Interviewer: The patch of D-lyxose ketol-isomerase that this nanobody covers is rich in acidic side chains, with a few aromatic ones beside them. Both chains are numbered sequentially from their first residue.
Target, D-lyxose ketol-isomerase: MTNKLKVYPNEHFYADDGKFKMEVARETYLEMMRFYNYPIPKRFETDDFWVKDFNIGNFSESGMAGIFWMTDADYNISGHEIFLLPNQAIPEHYHVATDDTGEKLEAWHVRHGKIFTYAQGEATEGVNADIPSSHKDCTTALHREEVTEGNVARLSAPGERHWMRAGPEGAIVTEYASHHDHEGLRFSHPNGKFFLA
Starting nanobody: QVQLVESGGGLVQAGGSLRLSCAASGFTFEILYMYWYRQAPGKEREWVAAITNRLGRPRYADSVKGRFTISRDNAKNTVYLQMNSLKPEDTAVYYCNVKVWLGTGYSIRYWGQGTQVTVSA

The predicted pose of the binder on its target:
Amino acid sequence: MTNKLKVYPNEHFYADDGKFKMEVARETYLEMMRFYNYPIPKRFETDDFWVKDFNIGNFSESGMAGIFWMTDADYNISGHEIFLLPNQAIPEHYHVATDDTGEKLEAWHVRHGKIFTYAQGEATEGVNADIPSSHKDCTTALHREEVTEGNVARLSAPGERHWMRAGPEGAIVTEYASHHDHEGLRFSHPNGKFFLA
Amino acid sequence: QVQLVESGGGLVQAGGSLRLSCAASGFTFEILYMYWYRQAPGKEREWVAAITNRLGRPRYADSVKGRFTISRDNAKNTVYLQMNSLKPEDTAVYYCNVKVWLGTGYSIRYWGQGTQVTVSA
């Protein structure tokens, strides 16, 4: 197939004053979902479908969208979908235990496209070219693995720093994880935030 | 508007009992957890007990296990802390706290004003 997702430059997602254009970003992910014939139920019209630029201003390289299908504190399970635009990365982060939750266990099932996962270990040759321009000085997980459509990867050591990046056609990924929320989330970038509060 | 109202605090002799209540109102989102915290004079606030919303599974700090029981009445959106075999070191302001999940991976905590518990030797 010769059809390709349209790839947008970073300025597409920001107003002239630098404010993030949330609805432009949401529509861009919906365009990718339509490209893959991904089902788009009405929940995607609500705030359940969220989009983040991590307070960095580099959305084209560092950003994501998601929706939580379920979370259950009693059975310690969470499932959510991750959406990544072409070559877009979730920047390096890790999860810590909180009052309510232990360390996060996680696995990623690639539904469409492909991803690269990055973990601690021996640095993969050429991996520095993968790092978002905003994160060159704060990314330490340099062991890359490719996860193609239909395959599953697991975080081998919960609590370790890790990140992921979509391939050139974006990615849609189901995450299976322990129950967790933003209270345990930590970013390597000093300005990185999941929520601005 | 969200409100948490604690009650049941007071003075009690060591070895005695008290039951704290916290009535929660004004929520439009699912409560994920309900908690009791306490803060003694000159100390940091510490977690005492938690209960999950859906199945009511309790958890306790080691210092209160076997003496305190957290419970919940879902119909009344009320959490209770039954405190037995009280000791002077249990003296603190006890705070109710709820954690509400917004469906976006973000949670919000709401705090009550606190109720004083004083245990005399």
């Amino acid at each position: 197939m010769t059809n390709k997702l349209k790839v947008y430059p970073n300025e597409h997602f920001y107003a002239d004053d630098g404010k993030f254009k949330m609805e432009v970003a949401r529509e861009t992910y919906l365009e990718m979902m339509r490209f893959y014939n991904y089902p788009i139920p009405k929940r995607f019209e609500t705030d359940d479908f969220w989009v983040k630029d991590f307070n960095i201003g580099n959305f084209s390289e560092s950003g994501m969208a998601g929706i939580f299908w379920m979370t259950d504190a009693d059975y310690n399970i969470s499932g959510h979908e991750i959406f990544l635009l072409p070559n877009q990365a979730i920047p390096e982060h890790y999860h810590v235990a909180t009052d309510d939750t232990g360390e996060k266990l996680e696995a990623w099932h690639v539904r469409h496209g492909k991803i690269f996962t990055y973990a601690q270990g021996e640095a993969t040759e050429g991996v520095n070219a993968d790092i978002p321009s905003s994160h060159k000085d704060c990314t330490t997980a340099l062991h890359r693995e490719e996860v193609t459509e239909g395959n599953v990867a697991r975080l081998s050591a919960p609590g370790e720093r890790h990140w992921m990046r979509a391939g050139p056609e974006g990615a849609i990924v189901t995450e299976y994880a322990s129950h967790h929320d933003h209270e345990g989330l930590r970013f390597s970038h000093p300005n990185g935030k999941f929520f601005l509060a | 508007q969200v409100q948490l109202v604690e009650s049941g605090g007071g003075l009690v002799q060591a070895g005695g009992s008290l039951r704290l209540s916290c009535a929660a109102s004004g929520f439009t989102f699912e409560i994920l957890y309900m908690y009791w915290y306490r803060q003694a004079p000159g100390k940091e606030r510490e977690w005492v007990a938690a209960i999950t919303n859906r199945l009511g599974r309790p958890r306790y700090a080691d210092s209160v296990k076997g003496r305190f029981t957290i419970s919940r009445d879902n119909a009344k959106n009320t959490v209770y802390l039954q405190m037995n075999s009280l000791k002077p070191e249990d003296t603190a302001v006890y705070y109710c706290n709820v954690k509400v999940w917004l469906g976006t991976g973000y949670s919000i905590r709401y705090w009550g004003q606190g109720t004083q518990v004083t245990v005399s030797a």
What does the nanobody meet there?

Designer: Three acidic stretches of the target: Asp72 and Asp74, then Asp99 and Asp100, then Asp181 and Glu183. Beside them lie Trp50, Phe68 and Phe195. The nanobody answers with positive charge: Arg54, Arg57 and Arg59 in CDR2, Lys99 and Arg109 in CDR3. Its Trp101 covers the target's Phe68 and Thr71. All of this is computed, not measured: the structures are models, and each reported effect rests on how a structure prediction model scores the interface.

Interviewer: The first candidate is Glu30Arg, in CDR1. What happens when that acid becomes a base?

Designer: Glu30Arg is predicted to strengthen binding, so it becomes the incumbent. Glu30 has no steady contact with the target, and Arg30 only grazes the target's Thr71. Elsewhere, the binder's Lys99 now also packs against Glu183. A likely reason is charge: a positive side chain suits this acidic surface better than a negative one.

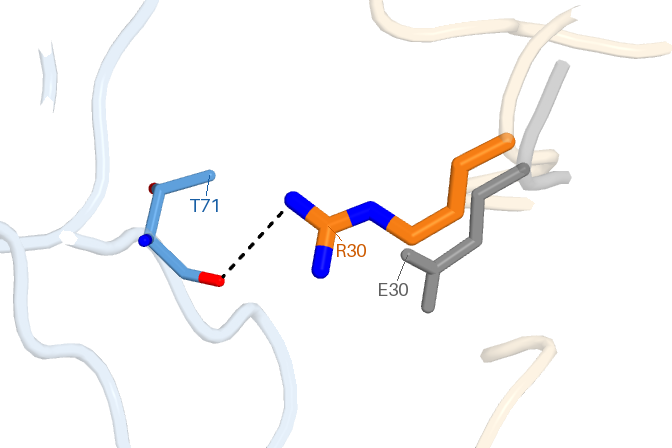
Glu30Arg near the target's Thr71, with the old side chain in gray, the new one in orange and the target in blue. Throughout, dashed lines are the polar contacts of just the one model drawn; a bond that most other predictions lack is treated as absent in the text.

Interviewer: Thr104Ser trims a methyl group from a CDR3 residue facing the target's Trp50 and Phe195. Does that matter?

Designer: Thr104Ser is predicted to leave binding about unchanged, and the incumbent stays. Ser104 keeps the contacts with Trp50 and Phe195. The model does lose Arg59's salt bridge with Asp100 and Lys99's packing on Glu183, yet the overall prediction hardly moves. The small change in size probably explains why so little happens at position 104 itself.

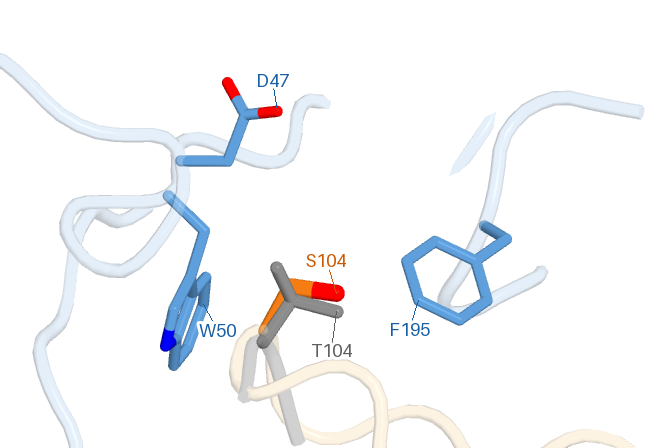
Thr104Ser beside the target's Asp47, Trp50 and Phe195.

Interviewer: Next, Arg59Asn/Arg109His, which alters one arginine in CDR2 and one in CDR3.

Designer: Arg59Asn/Arg109His is predicted to weaken binding greatly, so neither substitution is kept. In the incumbent, Arg59 pairs with the target's Asp100 and its side chain hydrogen-bonds to the backbone of Asp99, while Arg109 forms salt bridges with Asp100 and Glu183. Neither replacement is placed with confidence. Losing positive charge opposite these acids is the probable cause, though the pair can't show which arginine matters more.

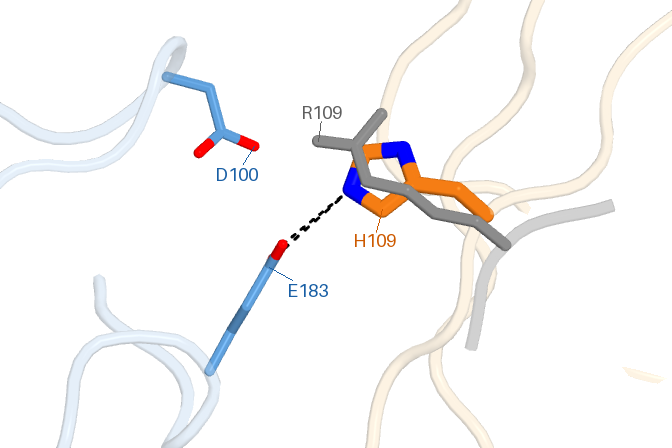
Arg109His near the target's Asp100 and Glu183.

Interviewer: Thr104Pro/Gly105Ala changes two neighbors in CDR3. Gly105 shares a backbone-to-backbone hydrogen bond with the target's His182. How does the pair fare?

Designer: Thr104Pro/Gly105Ala is predicted to cost a great deal of binding, and the incumbent stands. The model no longer settles either residue, so both Thr104's packing and the hydrogen bond at Gly105 are in doubt. Proline restricts the backbone, which may disturb this stretch, but the two effects can't be separated.

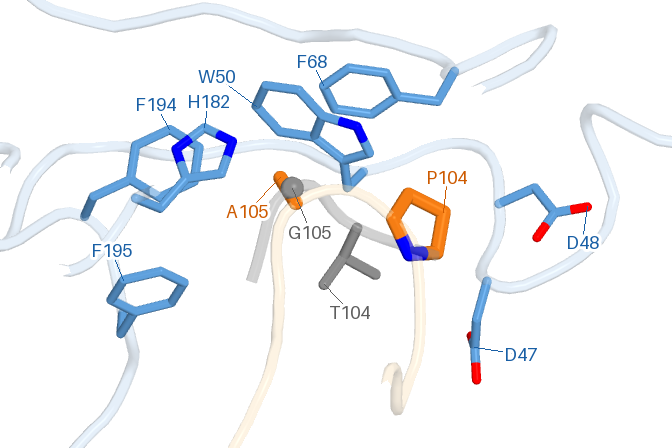
Thr104Pro/Gly105Ala near the target's Trp50, Phe68, His182 and Phe195.

Interviewer: Arg57Ser/Ser107Gly shortens a side chain in CDR2 and removes one in CDR3.

Designer: The prediction for Arg57Ser/Ser107Gly is weaker binding, and the incumbent is retained. Arg57 forms a salt bridge with the target's Asp74, and Ser107 hydrogen-bonds to Asp181 while its backbone bonds to His182. Neither new residue has a reliable position. Serine has no charge to offer Asp74, and glycine has no side chain to offer Asp181; either loss, or both, could be responsible.

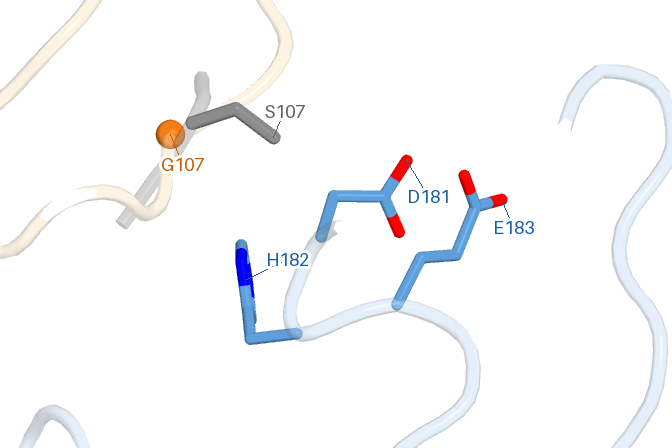
Ser107Gly near the target's Asp181, His182 and Glu183.

Interviewer: Gly103Ala/Tyr106Asn stays within CDR3. Gly103 lies close to Asp48, Trp50 and Phe68, and Tyr106 packs against His182 and Phe195. What does the candidate do?

Designer: Gly103Ala/Tyr106Asn is predicted to weaken binding, so it is set aside. Confidence in the placement of both residues disappears. Asparagine is smaller than tyrosine and not aromatic, so it probably covers His182 and Phe195 less well, but a contribution from Gly103Ala can't be excluded.

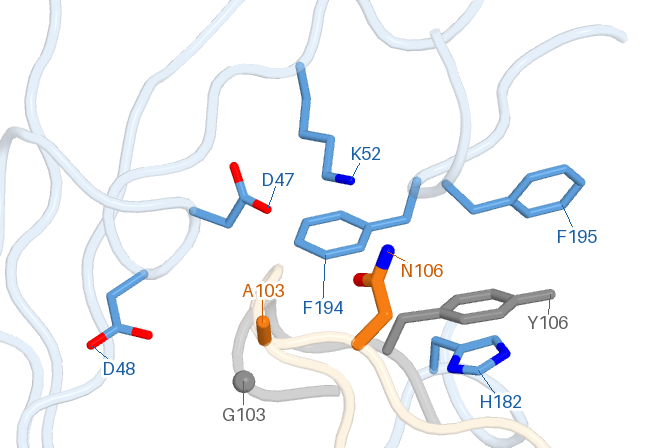
Gly103Ala/Tyr106Asn near the target's Asp48, His182 and Phe195.

Interviewer: Gly105Ser/Tyr106Asn uses the same asparagine, now beside a serine at the glycine that bonds to His182.

Designer: A large loss of binding is predicted for Gly105Ser/Tyr106Asn, and the incumbent remains. Again, neither residue is confidently placed. The glycine's backbone bond and the tyrosine's packing both become uncertain. The added side chain at 105 may fit poorly, but Tyr106Asn is present too, so the blame stays shared.

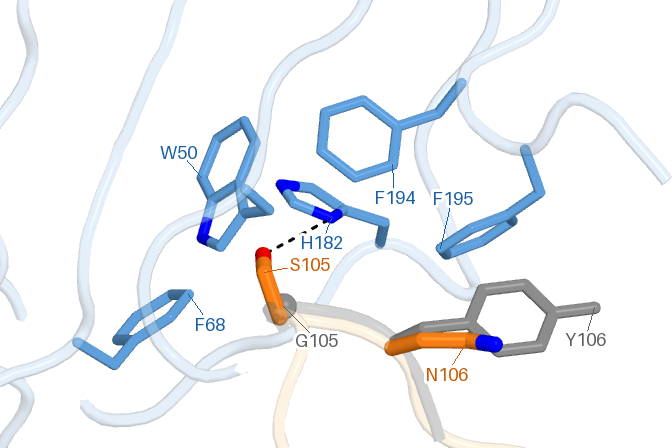
Gly105Ser/Tyr106Asn near the target's Trp50, Phe68, His182 and Phe195.

Interviewer: Thr104Pro/Gly105Asn combines proline with a larger, polar residue at 105.

Designer: Thr104Pro/Gly105Asn is predicted to weaken binding severely, leaving the incumbent in place. Contacts with Trp50, Phe195 and His182 are no longer modelled reliably. Proline's restricted backbone is again a plausible cause, and the bulk added at 105 is another.

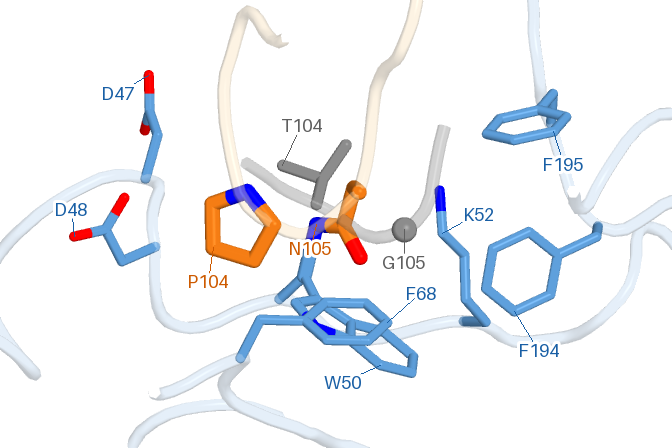
Thr104Pro/Gly105Asn near the target's Asp48, Trp50, Phe68 and Phe195.

Interviewer: Leu55Arg puts one more positive charge in CDR2, close to the target's Asp74. Does the acidic surface welcome it?

Designer: No: Leu55Arg is predicted to weaken binding by a wide margin, and Leu55 stays. Leucine packs on Asp74 and Tyr75, and its backbone hydrogen-bonds to Asp74. Arg55 has no dependable placement. Arginine is longer and charged, so it probably can't replace the compact, greasy packing here, even with an acid nearby.

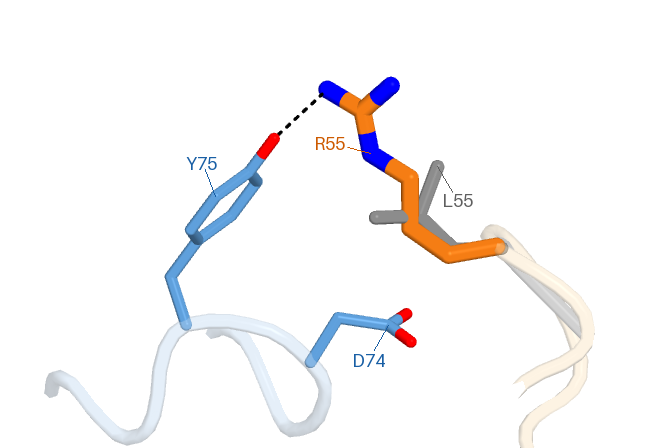
Leu55Arg near the target's Asp74 and Tyr75.

Interviewer: Tyr106Phe/Ser107Thr removes a hydroxyl from one CDR3 residue and adds a methyl group to the next.

Designer: Tyr106Phe/Ser107Thr is predicted to strengthen binding, and both substitutions join the incumbent. Phe106 still packs on His182, and now touches Lys52 and Leu196 instead of Phe195. Thr107 keeps the hydrogen bonds to Asp181 and His182 and adds packing on Asp181. Lys99 loses its packing on Glu183. The extra nonpolar surface likely helps, though the gain can't be divided between the two.

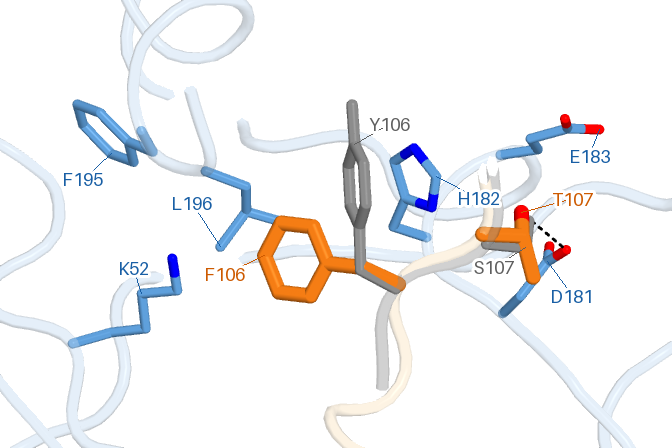
Tyr106Phe/Ser107Thr near the target's Lys52, Asp181, His182 and Leu196.

Interviewer: Trp101Met replaces the CDR3 tryptophan on Phe68 and Thr71 with a flexible, nonpolar residue.

Designer: Trp101Met is predicted to weaken binding drastically, so the tryptophan stays. Met101 can't be positioned with confidence over Phe68 and Thr71. Since methionine is also nonpolar, the likely loss is tryptophan's broad aromatic surface.

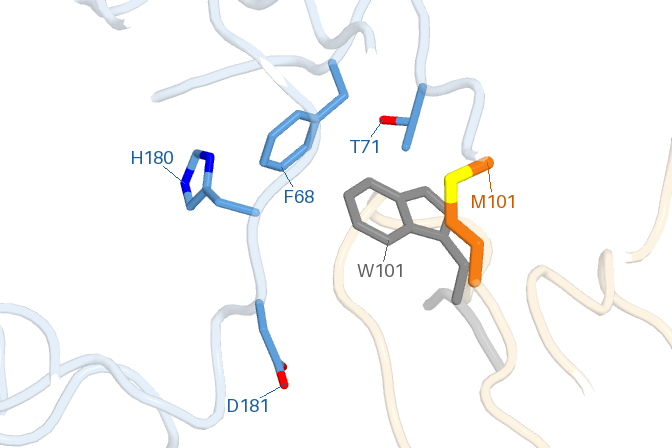
Trp101Met near the target's Phe68 and Thr71.

Interviewer: Met34Leu/Thr104Tyr pairs a CDR1 residue that has no steady target contact with a much larger side chain opposite Trp50.

Designer: With Met34Leu/Thr104Tyr, binding is predicted to strengthen, and the incumbent takes on both. Tyr104 packs on Trp50, as Thr104 does, and Arg57 gains a salt bridge with Asp74. Leu34 still makes no steady contact. Tyrosine's larger aromatic face probably suits Trp50, but Met34Leu may contribute too.

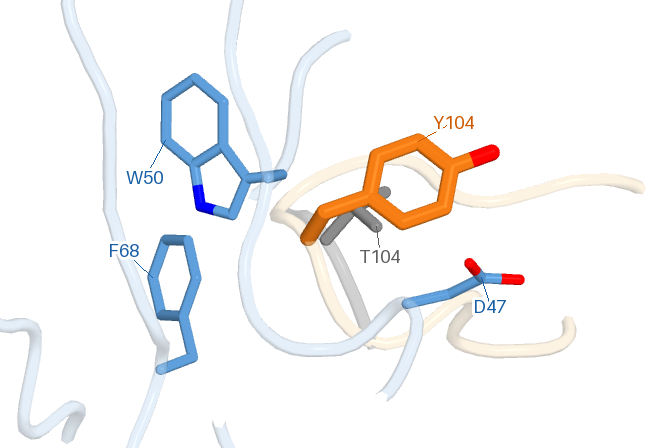
Thr104Tyr near the target's Asp47, Trp50 and Phe68.

Interviewer: Leu55Val/Gly105Asn makes a mild change in CDR2 and a larger one in CDR3.

Designer: Leu55Val/Gly105Asn is predicted to weaken binding, and it is not carried forward. The contacts don't explain this. Val55 keeps the packing on Asp74 and Tyr75 and the backbone bond, while Asn105 keeps its bond to His182 and even adds packing on Phe68 and Asp181. Valine's smaller size might cost something, but that is a guess.

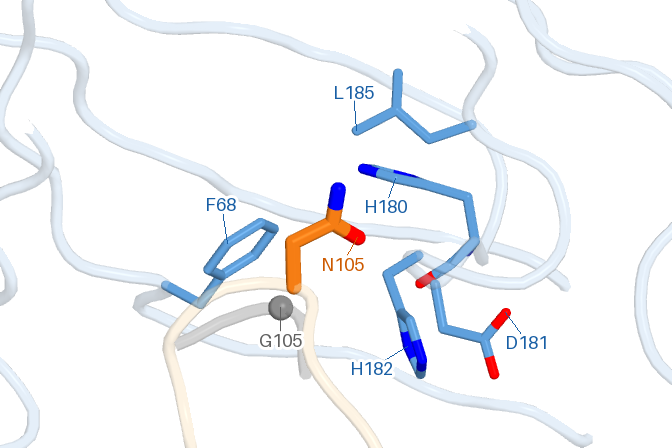
Gly105Asn near the target's Phe68, Asp181 and His182.

Interviewer: Lys99Ile swaps a charged CDR3 residue for a nonpolar one, facing Asp100, Asp181 and Glu183.

Designer: Lys99Ile is predicted to weaken binding very strongly, and Lys99 is retained. The lysine forms salt bridges with all three acids, whereas Ile99 has no confident position. Isoleucine carries no charge, which probably leaves those acids without a partner.

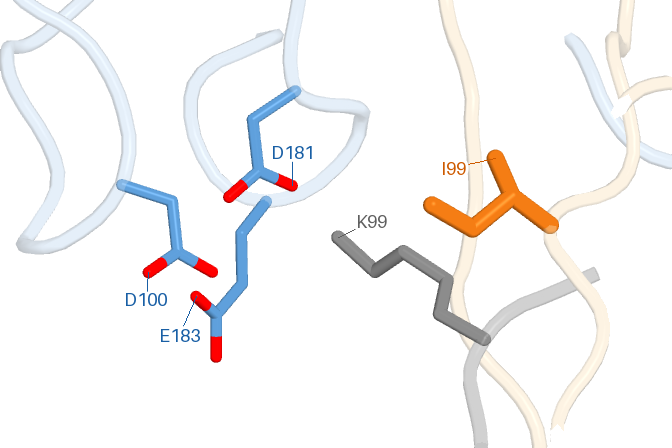
Lys99Ile near the target's Asp100, Asp181 and Glu183.

Interviewer: Tyr35Gly, in CDR1, removes a whole side chain that packs on and hydrogen-bonds to Asp100.

Designer: Tyr35Gly is predicted to strengthen binding, and it enters the incumbent. Gly35 makes no steady contact, and the salt bridges from Arg57 to Asp74 and from Arg59 to Asp100 drop out. In return, Tyr37 hydrogen-bonds to Asp99, Trp47 packs on Asp99, and Thr52 packs on Ala73. Removing bulk may let these neighbors settle closer, but the mixed contacts don't prove it.

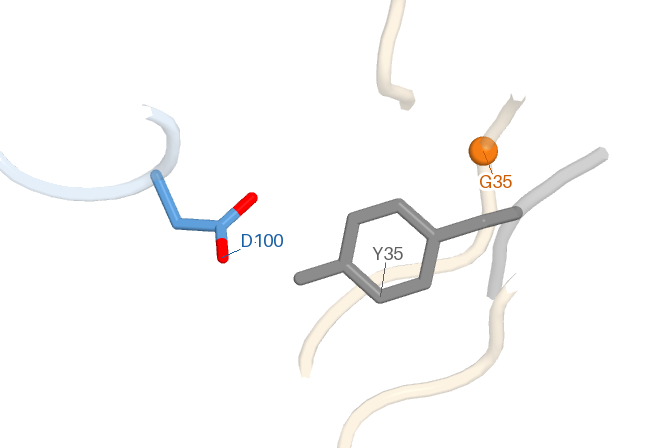
Tyr35Gly near the target's Asp100.

Interviewer: Which design stands as the overall best?

Designer: The incumbent with Glu30Arg, Met34Leu, Tyr35Gly, Thr104Tyr, Tyr106Phe and Ser107Thr. It is predicted to bind far more strongly than the starting nanobody, though its modelled interface is only moderately confident, and real binding remains unknown.
Final nanobody: QVQLVESGGGLVQAGGSLRLSCAASGFTFRILYLGWYRQAPGKEREWVAAITNRLGRPRYADSVKGRFTISRDNAKNTVYLQMNSLKPEDTAVYYCNVKVWLGYGFTIRYWGQGTQVTVSA

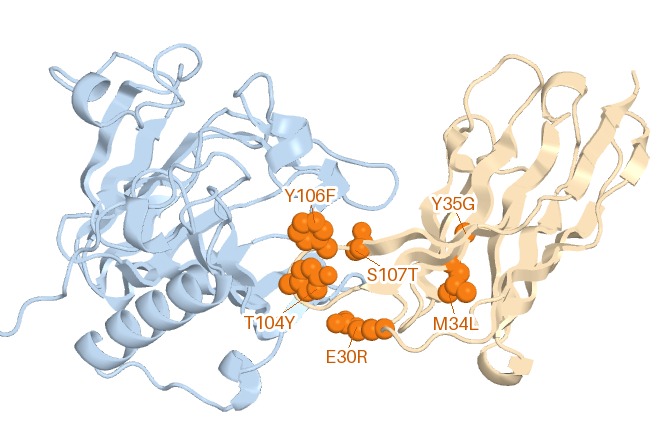
The whole complex, with the target in pale blue, the nanobody in pale orange and the side chains that differ from the start as orange spheres.

Interviewer: So what does this target want from a binder?

Designer: The predictions favor positive charge opposite the acids. Lys99 has the clearest support, since its loss alone is costly; Arg57, Arg59 and Arg109 look valuable too, but only from paired substitutions. Arg30 helps even with little contact. Charge isn't welcome everywhere, though: position 55 favors leucine over arginine, and valine's effect is unclear.

Aromatic surface matters at 101, where tryptophan outperforms methionine. Tyrosine at 104 and phenylalanine at 106 both appear in improved pairs, while serine at 104 changes little. Threonine at 107 arrives with Phe106, so its own share is unknown.

The predictions advise against proline at 104, asparagine at 106 and any replacement of Gly105 seen here, though each of these comes only in combination. At 35, less is more: glycine is favored over tyrosine, even though a visible contact disappears.